# Fitting an antibody to a SET domain methyltransferase

How does a binder cover a surface that mixes acidic, basic and nonpolar side chains? Burying a charge costs it its water, so it needs a partner, while nonpolar patches need a close fit. This site poses both problems. The target is a SET domain-containing protein-lysine N-methyltransferase from a Verrucomicrobiota bacterium, and the binder is an antibody Fv.

Target: MKPYKIEVKPSLGRGRGVFAIQPISRDELIESCPVIRFEPRNTAVLEATPLHDYLYSWSNDYREVAIALGYGSLYNHSDEPNALYHTNRNRNAIDFIATRPIAAGEEVTISYIDSSDSSKKLWFKVV

Starting Fv: VH: QVQLQQSGAELVRAGSSVKMSCKASGYISINNRMNWVKQRPGQGLEWIGYINIRRLVSSYNEKFKGKTTLTVDRSSSTAYMQLRSLTSEDAAVYFCARRYRGGPNYYGYYYHSWGQGTTLTVSS VL: DIQMTQTTSSLSASLGDRVTISCRASQDISKRLNWYQQKPDGTVKLLIYYATNLESGVPSRFSGSGSGTDYSLTISNLEHEDIATYFCQQHNYASSTFGGGTKLEIK

No design here has been made or tested; all structures and binding effects are computed predictions.

Binder residues carry VH or VL and are numbered sequentially along each chain, not by an antibody scheme. Unprefixed residues are the target's. Each step mutates the incumbent, the best design so far.

## Step 1: VH R54G and VH R101M

Problem: What verdict would you give VH R54G with VH R101M?

Solution: Favourable; predicted binding goes up. In CDR-H2, VH R54 rests against Y62, which glycine only grazes; VH I30 now packs there instead of on Y112. In CDR-H3, VH R101 merely brushes H77, while methionine lightly touches D53, H77 and Y112. Neither arginine has a salt bridge to the target, so shedding unpaired charge may help. Both mutations carry forward.

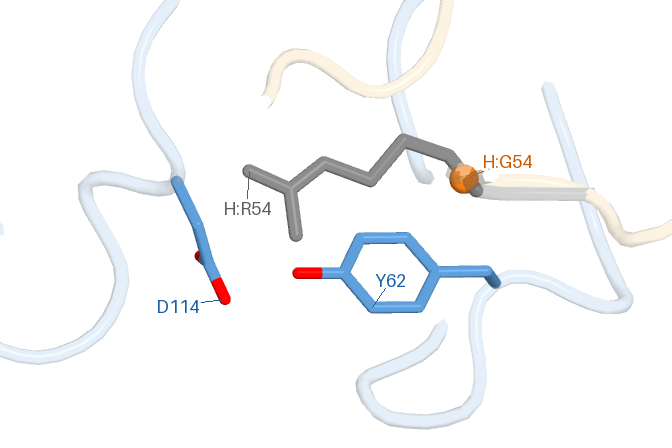
VH R54G near Y62 and D114, with the old side chain gray, the new one orange and target residues blue. Dashes in these pictures mark polar contacts in a single prediction; the text goes by what most predictions agree on, which may be fewer bonds.

## Step 2: VH R55S and VH P104A

Problem: Would ordering VH R55S with VH P104A give us a better binder?

Solution: No, a worse one is predicted. Serine in CDR-H2 keeps the contact with T43 but loses L55 and the salt bridge to E47. In CDR-H3, alanine gives up proline's packing on D53, Y54 and Y112, and the pose shifts. Proline's rigid ring may brace this loop, though the two effects cannot be separated. The incumbent stays.

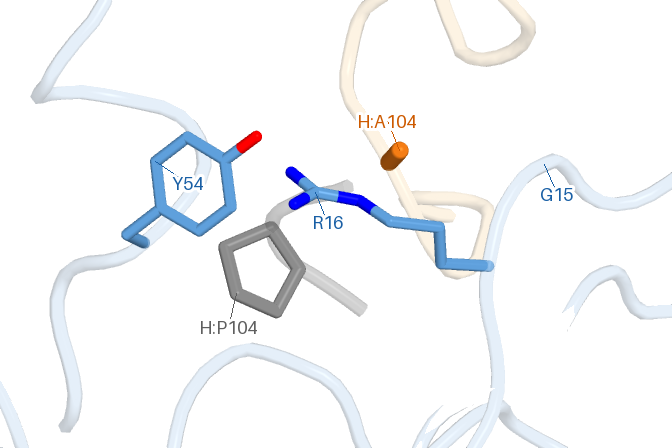
VH P104A near G15, R16 and Y54, with the old binder laid onto the new pose.

## Step 3: VH Y50Q and VH Y106R

Problem: What consequence do VH Y50Q and VH Y106R have for binding?

Solution: Predicted binding becomes much weaker, and the complex cannot be placed reliably. In the incumbent, VH Y50 of CDR-H2 lies against E47, and VH Y106 of CDR-H3 skims R14. Losing a ring or bringing arginine near arginine could each do harm. Both are dropped.

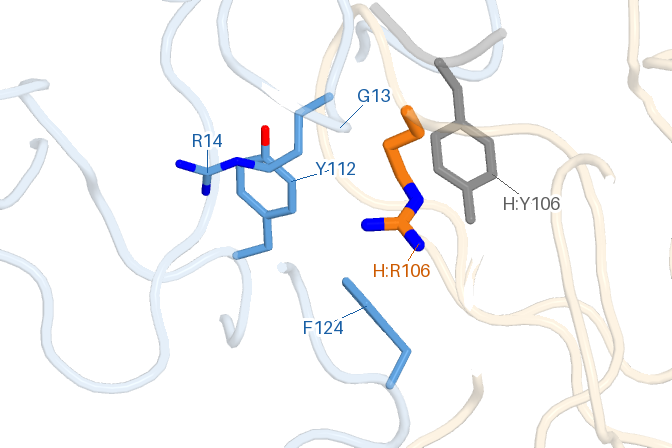
VH Y106R with G13, R14, Y112 and F124.

## Step 4: VH S29A and VH Y109D

Problem: Would VH S29A with VH Y109D tighten or loosen the grip?

Solution: Neither, the prediction suggests. VH S29 in CDR-H1 touches Y112, while VH Y109 in CDR-H3 packs on H52 and hydrogen-bonds to D53. Neither replacement holds a lasting contact, so these interactions seem dispensable here. With no gain, the incumbent stays.

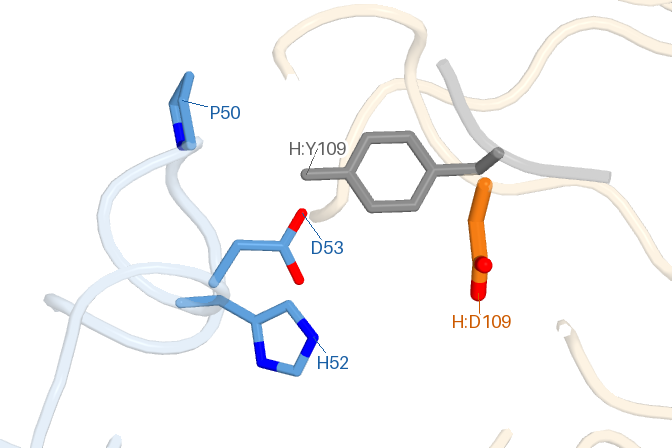
VH Y109D with P50, H52 and D53.

## Step 5: VH S29L and VH R33E

Problem: What affinity change is expected for VH S29L with VH R33E?

Solution: A large predicted decrease, with no trustworthy pose. In CDR-H1, VH R33 forms a salt bridge with E47 and hydrogen-bonds to its backbone and to H52. Glutamate would set acid against acid, the likelier culprit, although leucine may also crowd Y112 where VH S29 fits. Neither is kept.

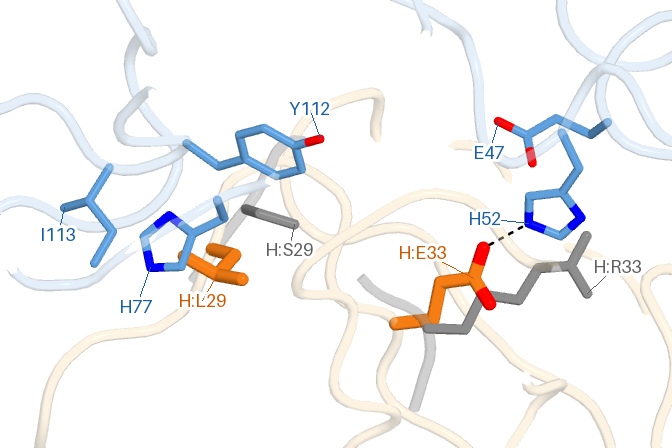
VH R33E and VH S29L with E47, H52, H77, Y112 and I113.

## Step 6: VH G102D and VL Y93R

Problem: Should VH G102D with VL Y93R bind worse than the incumbent?

Solution: Yes, it is predicted to bind worse. Aspartate in CDR-H3 loses glycine's backbone hydrogen bond with H77. In CDR-L3, arginine abandons tyrosine's packing on T49 and P50 for a salt bridge with D53 and a hydrogen bond to Y54. The pose shifts, and VH R33 lets go of the E47 backbone. The new charge pair apparently cannot repay these losses, and the incumbent stays.

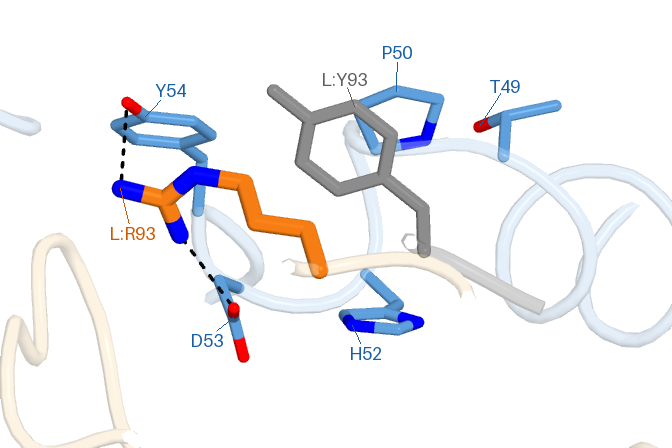
VL Y93R with T49, P50, H52, D53 and Y54.

## Step 7: VH N31K and VH G102D

Problem: What is your verdict on VH N31K with VH G102D?

Solution: Favourable; modelled binding rises. In CDR-H1, asparagine's hydrogen bond to the L55 backbone gives way to a lysine that packs on Y112 and bonds to H52 through its own backbone. VH D102 again loses the H77 bond and only grazes R14 and N76. Meanwhile VL Y93 gains packing on H52 and a hydrogen bond to D53. Lysine's long hydrocarbon stem plausibly suits the Y112 ring, but credit belongs to the pair, and both carry forward.

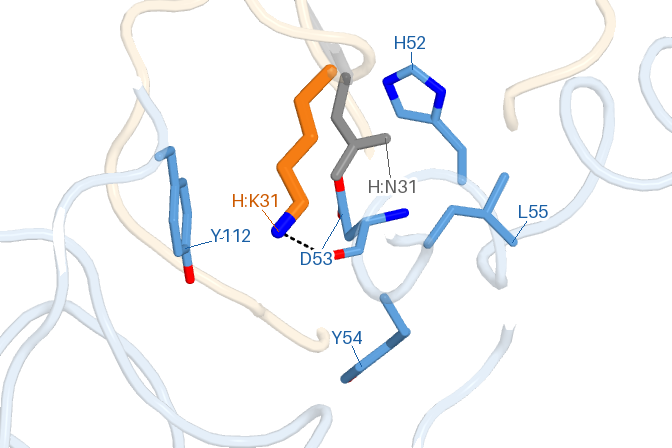
VH N31K with H52, D53, Y54, L55 and Y112.

## Step 8: VL A94V

Problem: Would ordering VL A94V get us a better binder?

Solution: No, a far worse one is expected. Both alanine and valine at this CDR-L3 position sit against A48, but with valine the neighbouring VL Y93 loses its hold on H52 and D53. The branched side chain probably needs more room than the helix allows. Alanine stays.

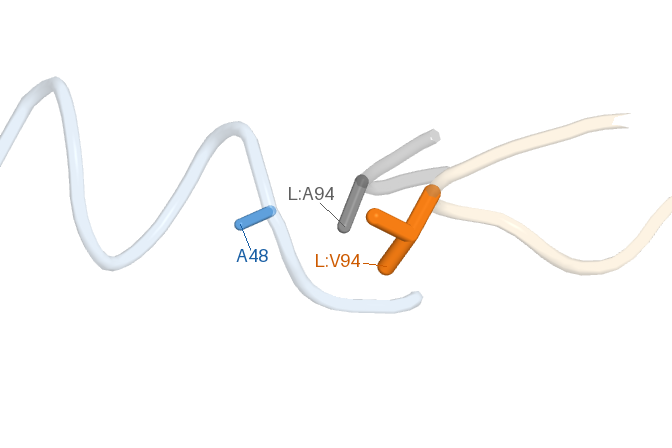
VL A94V beside A48.

## Step 9: VH K31L and VH R99K

Problem: What do VH K31L and VH R99K do to binding?

Solution: Predicted binding weakens sharply, and no dependable pose emerges. Leucine replaces the lysine lying on Y112, and lysine replaces the CDR-H3 arginine paired with D53. That second swap keeps the charge but loses arginine's reach and forked hydrogen bonding. Either mutation could be responsible, and both are dropped.

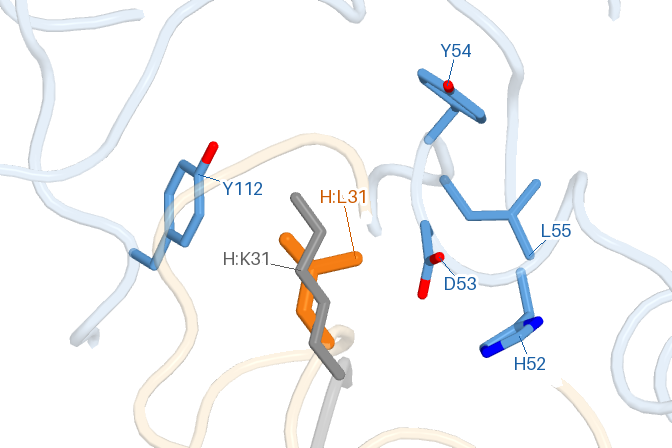
VH K31L with H52, D53, Y54, L55 and Y112.

## Step 10: VH L56E

Problem: Would VH L56E tighten or loosen the grip?

Solution: Loosen it greatly, by prediction. Neither residue at this CDR-H2 position stays in touch with the target, yet VL Y93 loses its packing and hydrogen bond on D53. Local contacts do not explain this result. Leucine stays.

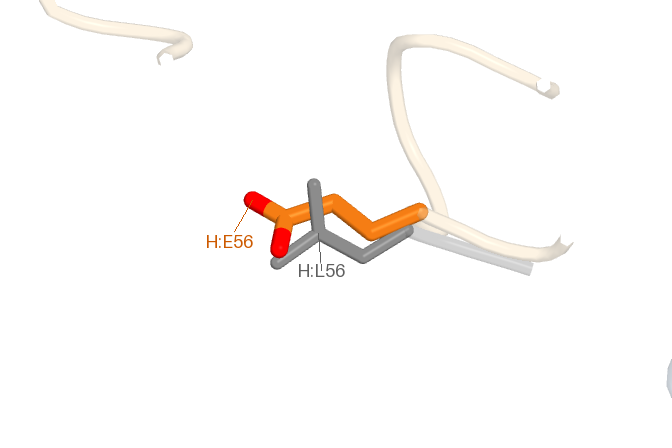
VH L56E, with no target residue close enough to draw.

## Step 11: VH G103N

Problem: What is the expected affinity change for VH G103N?

Solution: A large predicted decrease. Glycine in CDR-H3 skims N76 and Y112, whereas asparagine packs on R14. VH Y109 gains a hydrogen bond to D53, but VL Y93 loses both D53 and H52. A side chain this large may disturb how the loops sit together. Glycine stays.

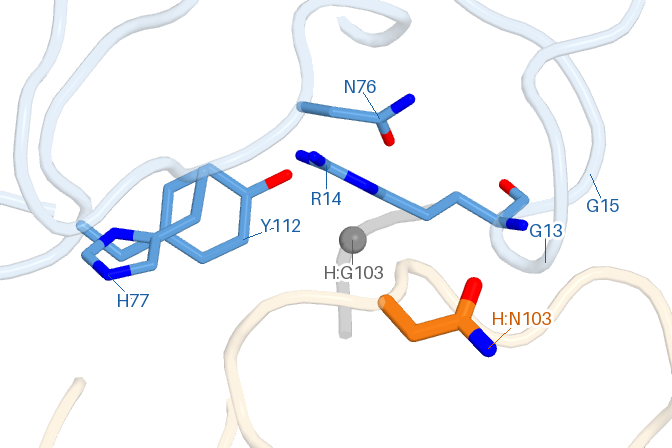
VH G103N with G13, R14, G15, N76, H77 and Y112.

## Step 12: VH Y106D and VL Y93K

Problem: In deciding what to keep, should we expect VH Y106D with VL Y93K to bind worse?

Solution: Yes, worse than the incumbent in the model. Aspartate packs on G15 and pairs with R16, where tyrosine has no regular contact. Lysine pairs with D53 and touches P50, but VL Y93 covers everything from A48 to P50, plus H52 and D53. Two new salt bridges seemingly fail to replace that broad aromatic cover. The incumbent stays.

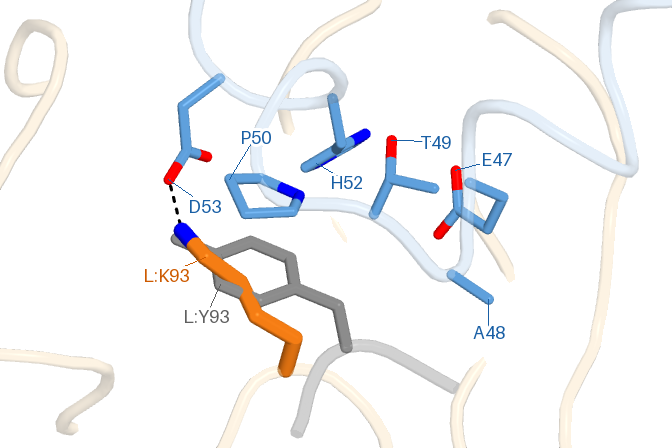
VL Y93K with E47, A48, T49, P50, H52 and D53.

## Step 13: VH R55T

Problem: What verdict does VH R55T deserve?

Solution: Favourable; predicted binding improves. Arginine spreads over T43, E47, Y62 and V65 and forms a salt bridge with E47; threonine touches only T43. The pose shifts, VH V57 packs on E47, and VH S29 and VH K31 hydrogen-bond to the backbones of Y112 and L55, respectively. A compact residue may let the loops settle while VH R33 still pairs with E47. Step 2's loss could therefore stem from VH P104A, or from serine lacking threonine's methyl group. VH R55T carries forward.

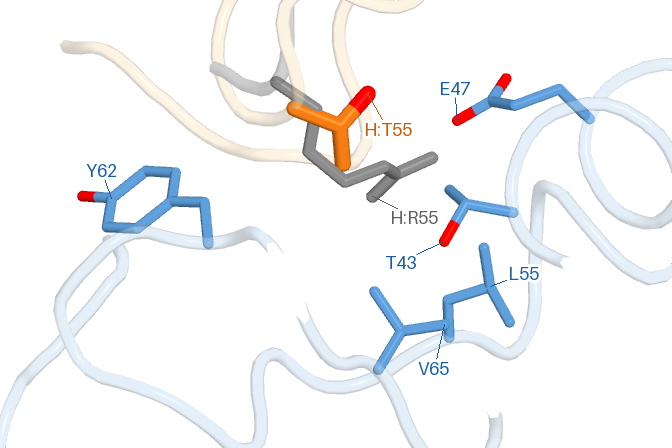
VH R55T with T43, E47, L55, Y62 and V65.

## Step 14: VH Y106L and VL Y93H

Problem: Would ordering VH Y106L with VL Y93H improve on the incumbent?

Solution: No, the prediction is a worse binder. VH Y106 now packs on G15 and R16, and leucine keeps only R16. Histidine retains T49 and P50 and bonds to the A48 backbone, but loses H52 and D53 as the pose shifts. Its smaller ring probably cannot span this patch, though either mutation may contribute. Both tyrosines stay.

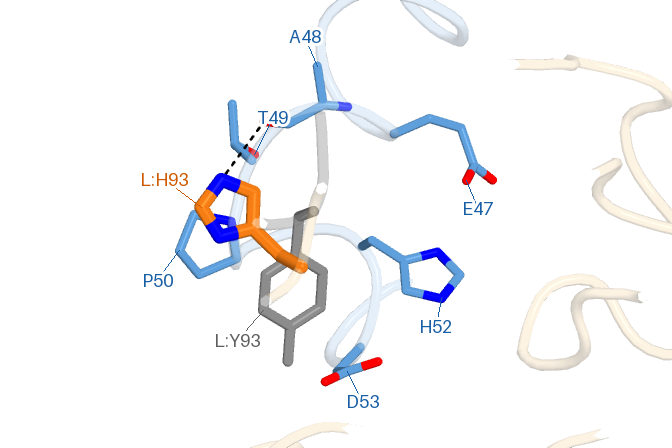
VL Y93H with E47, A48, T49, P50, H52 and D53.

## Step 15: VH G103S

Problem: What consequence does VH G103S have for binding?

Solution: Essentially none is predicted. Where glycine makes only glancing contact, serine packs on R14 and hydrogen-bonds to its backbone and to N76. These bonds may simply repay the water they displace. Serine seems small enough to be tolerated, unlike asparagine in step 11, but glycine stays.

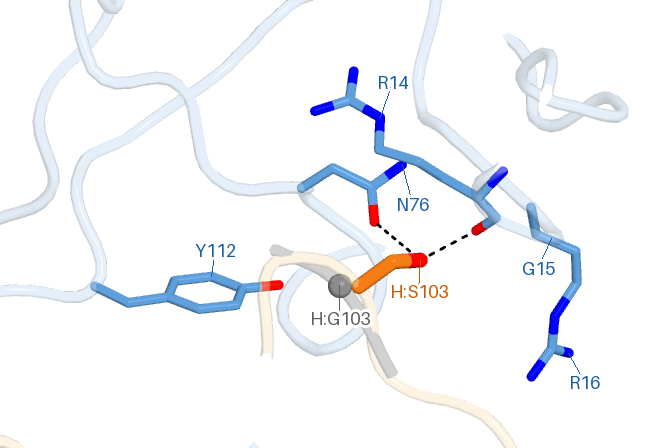
VH G103S with R14, G15, R16, N76 and Y112.

## Step 16: VH Y50L and VH R99L

Problem: Would VH Y50L with VH R99L tighten or loosen the grip?

Solution: Loosen it considerably, the model says. VH Y50 now only brushes E47 and A48, so leucine changes little directly there. VH R99L removes the salt bridge with D53, plausibly the greater cost. The pose shifts, breaking VH R33's bond to the E47 backbone and a salt bridge that the incumbent makes between VH D102 and R14. Both mutations are dropped.

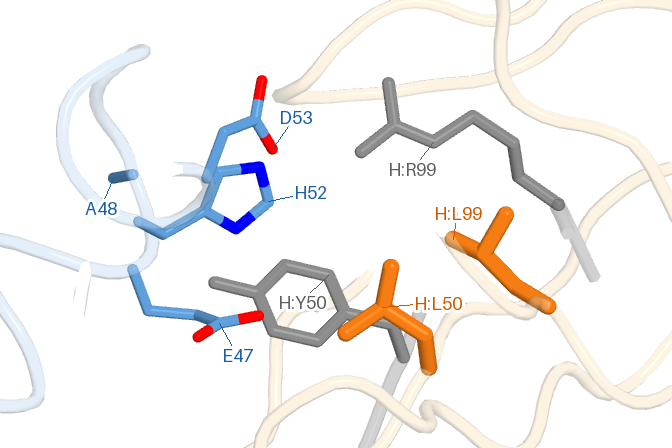
VH Y50L and VH R99L with E47, A48, H52 and D53.

## Step 17: VH D102G and VL Y93R

Problem: What affinity change do you expect from VH D102G with VL Y93R?

Solution: A large computed decrease. Glycine keeps the backbone hydrogen bond that VH D102 now makes with H77, but loses the packing there and the salt bridge with R14. Arginine retains only P50 from tyrosine's patch, and VL A94 leaves A48. Weakening two separate footholds probably explains the drop. The incumbent stays.

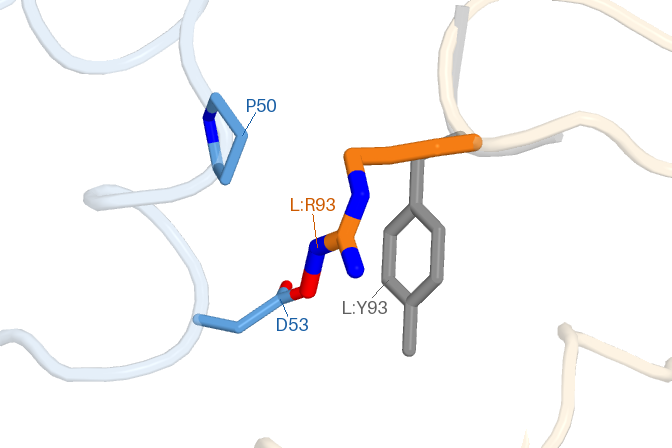
VL Y93R with P50 and D53, the old binder laid onto the new pose.

## The resulting design

The best design comes from step 13 and carries VH N31K, R54G, R55T, R101M and G102D. It is predicted to bind far better than the start, with a confidently modelled interface.

Final Fv: VH: QVQLQQSGAELVRAGSSVKMSCKASGYISIKNRMNWVKQRPGQGLEWIGYINIGTLVSSYNEKFKGKTTLTVDRSSSTAYMQLRSLTSEDAAVYFCARRYMDGPNYYGYYYHSWGQGTTLTVSS VL: DIQMTQTTSSLSASLGDRVTISCRASQDISKRLNWYQQKPDGTVKLLIYYATNLESGVPSRFSGSGSGTDYSLTISNLEHEDIATYFCQQHNYASSTFGGGTKLEIK

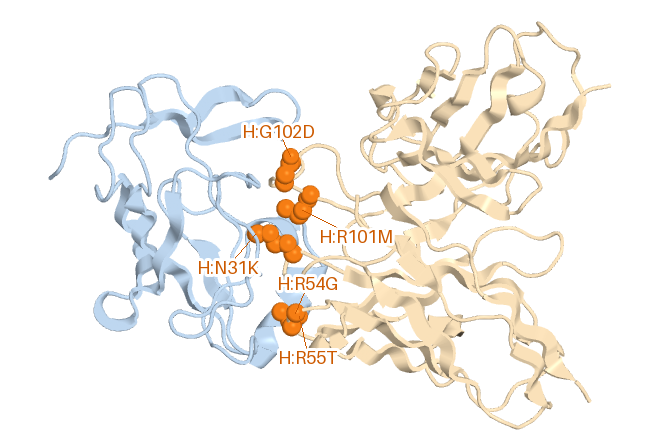
The final complex, target pale blue and binder pale orange, with side chains that differ from the start as orange spheres.

## What this target wants

The predictions favour well-placed charge partners: VH R33 for E47, VH R99 for D53 and VH D102 for R14. They favour tyrosine at VL 93, covering T49, P50, H52 and D53; every design that replaces it fares worse, even with a new salt bridge. VH K31 lies on Y112 and bonds to the target backbone, VH P104 packs on D53 and Y54, and VH Y106 covers G15 and R16. Because these positions are only mutated in pairs, their individual worth remains an inference.

Single mutations give firmer guidance. The predictions favour compact threonine over arginine at VH 55, alanine over valine at VL 94, glycine or serine over asparagine at VH 103, and leucine over glutamate at VH 56. They argue against an acid facing E47, extra bulk in snug positions, and trading broad aromatic packing for one more charge pair.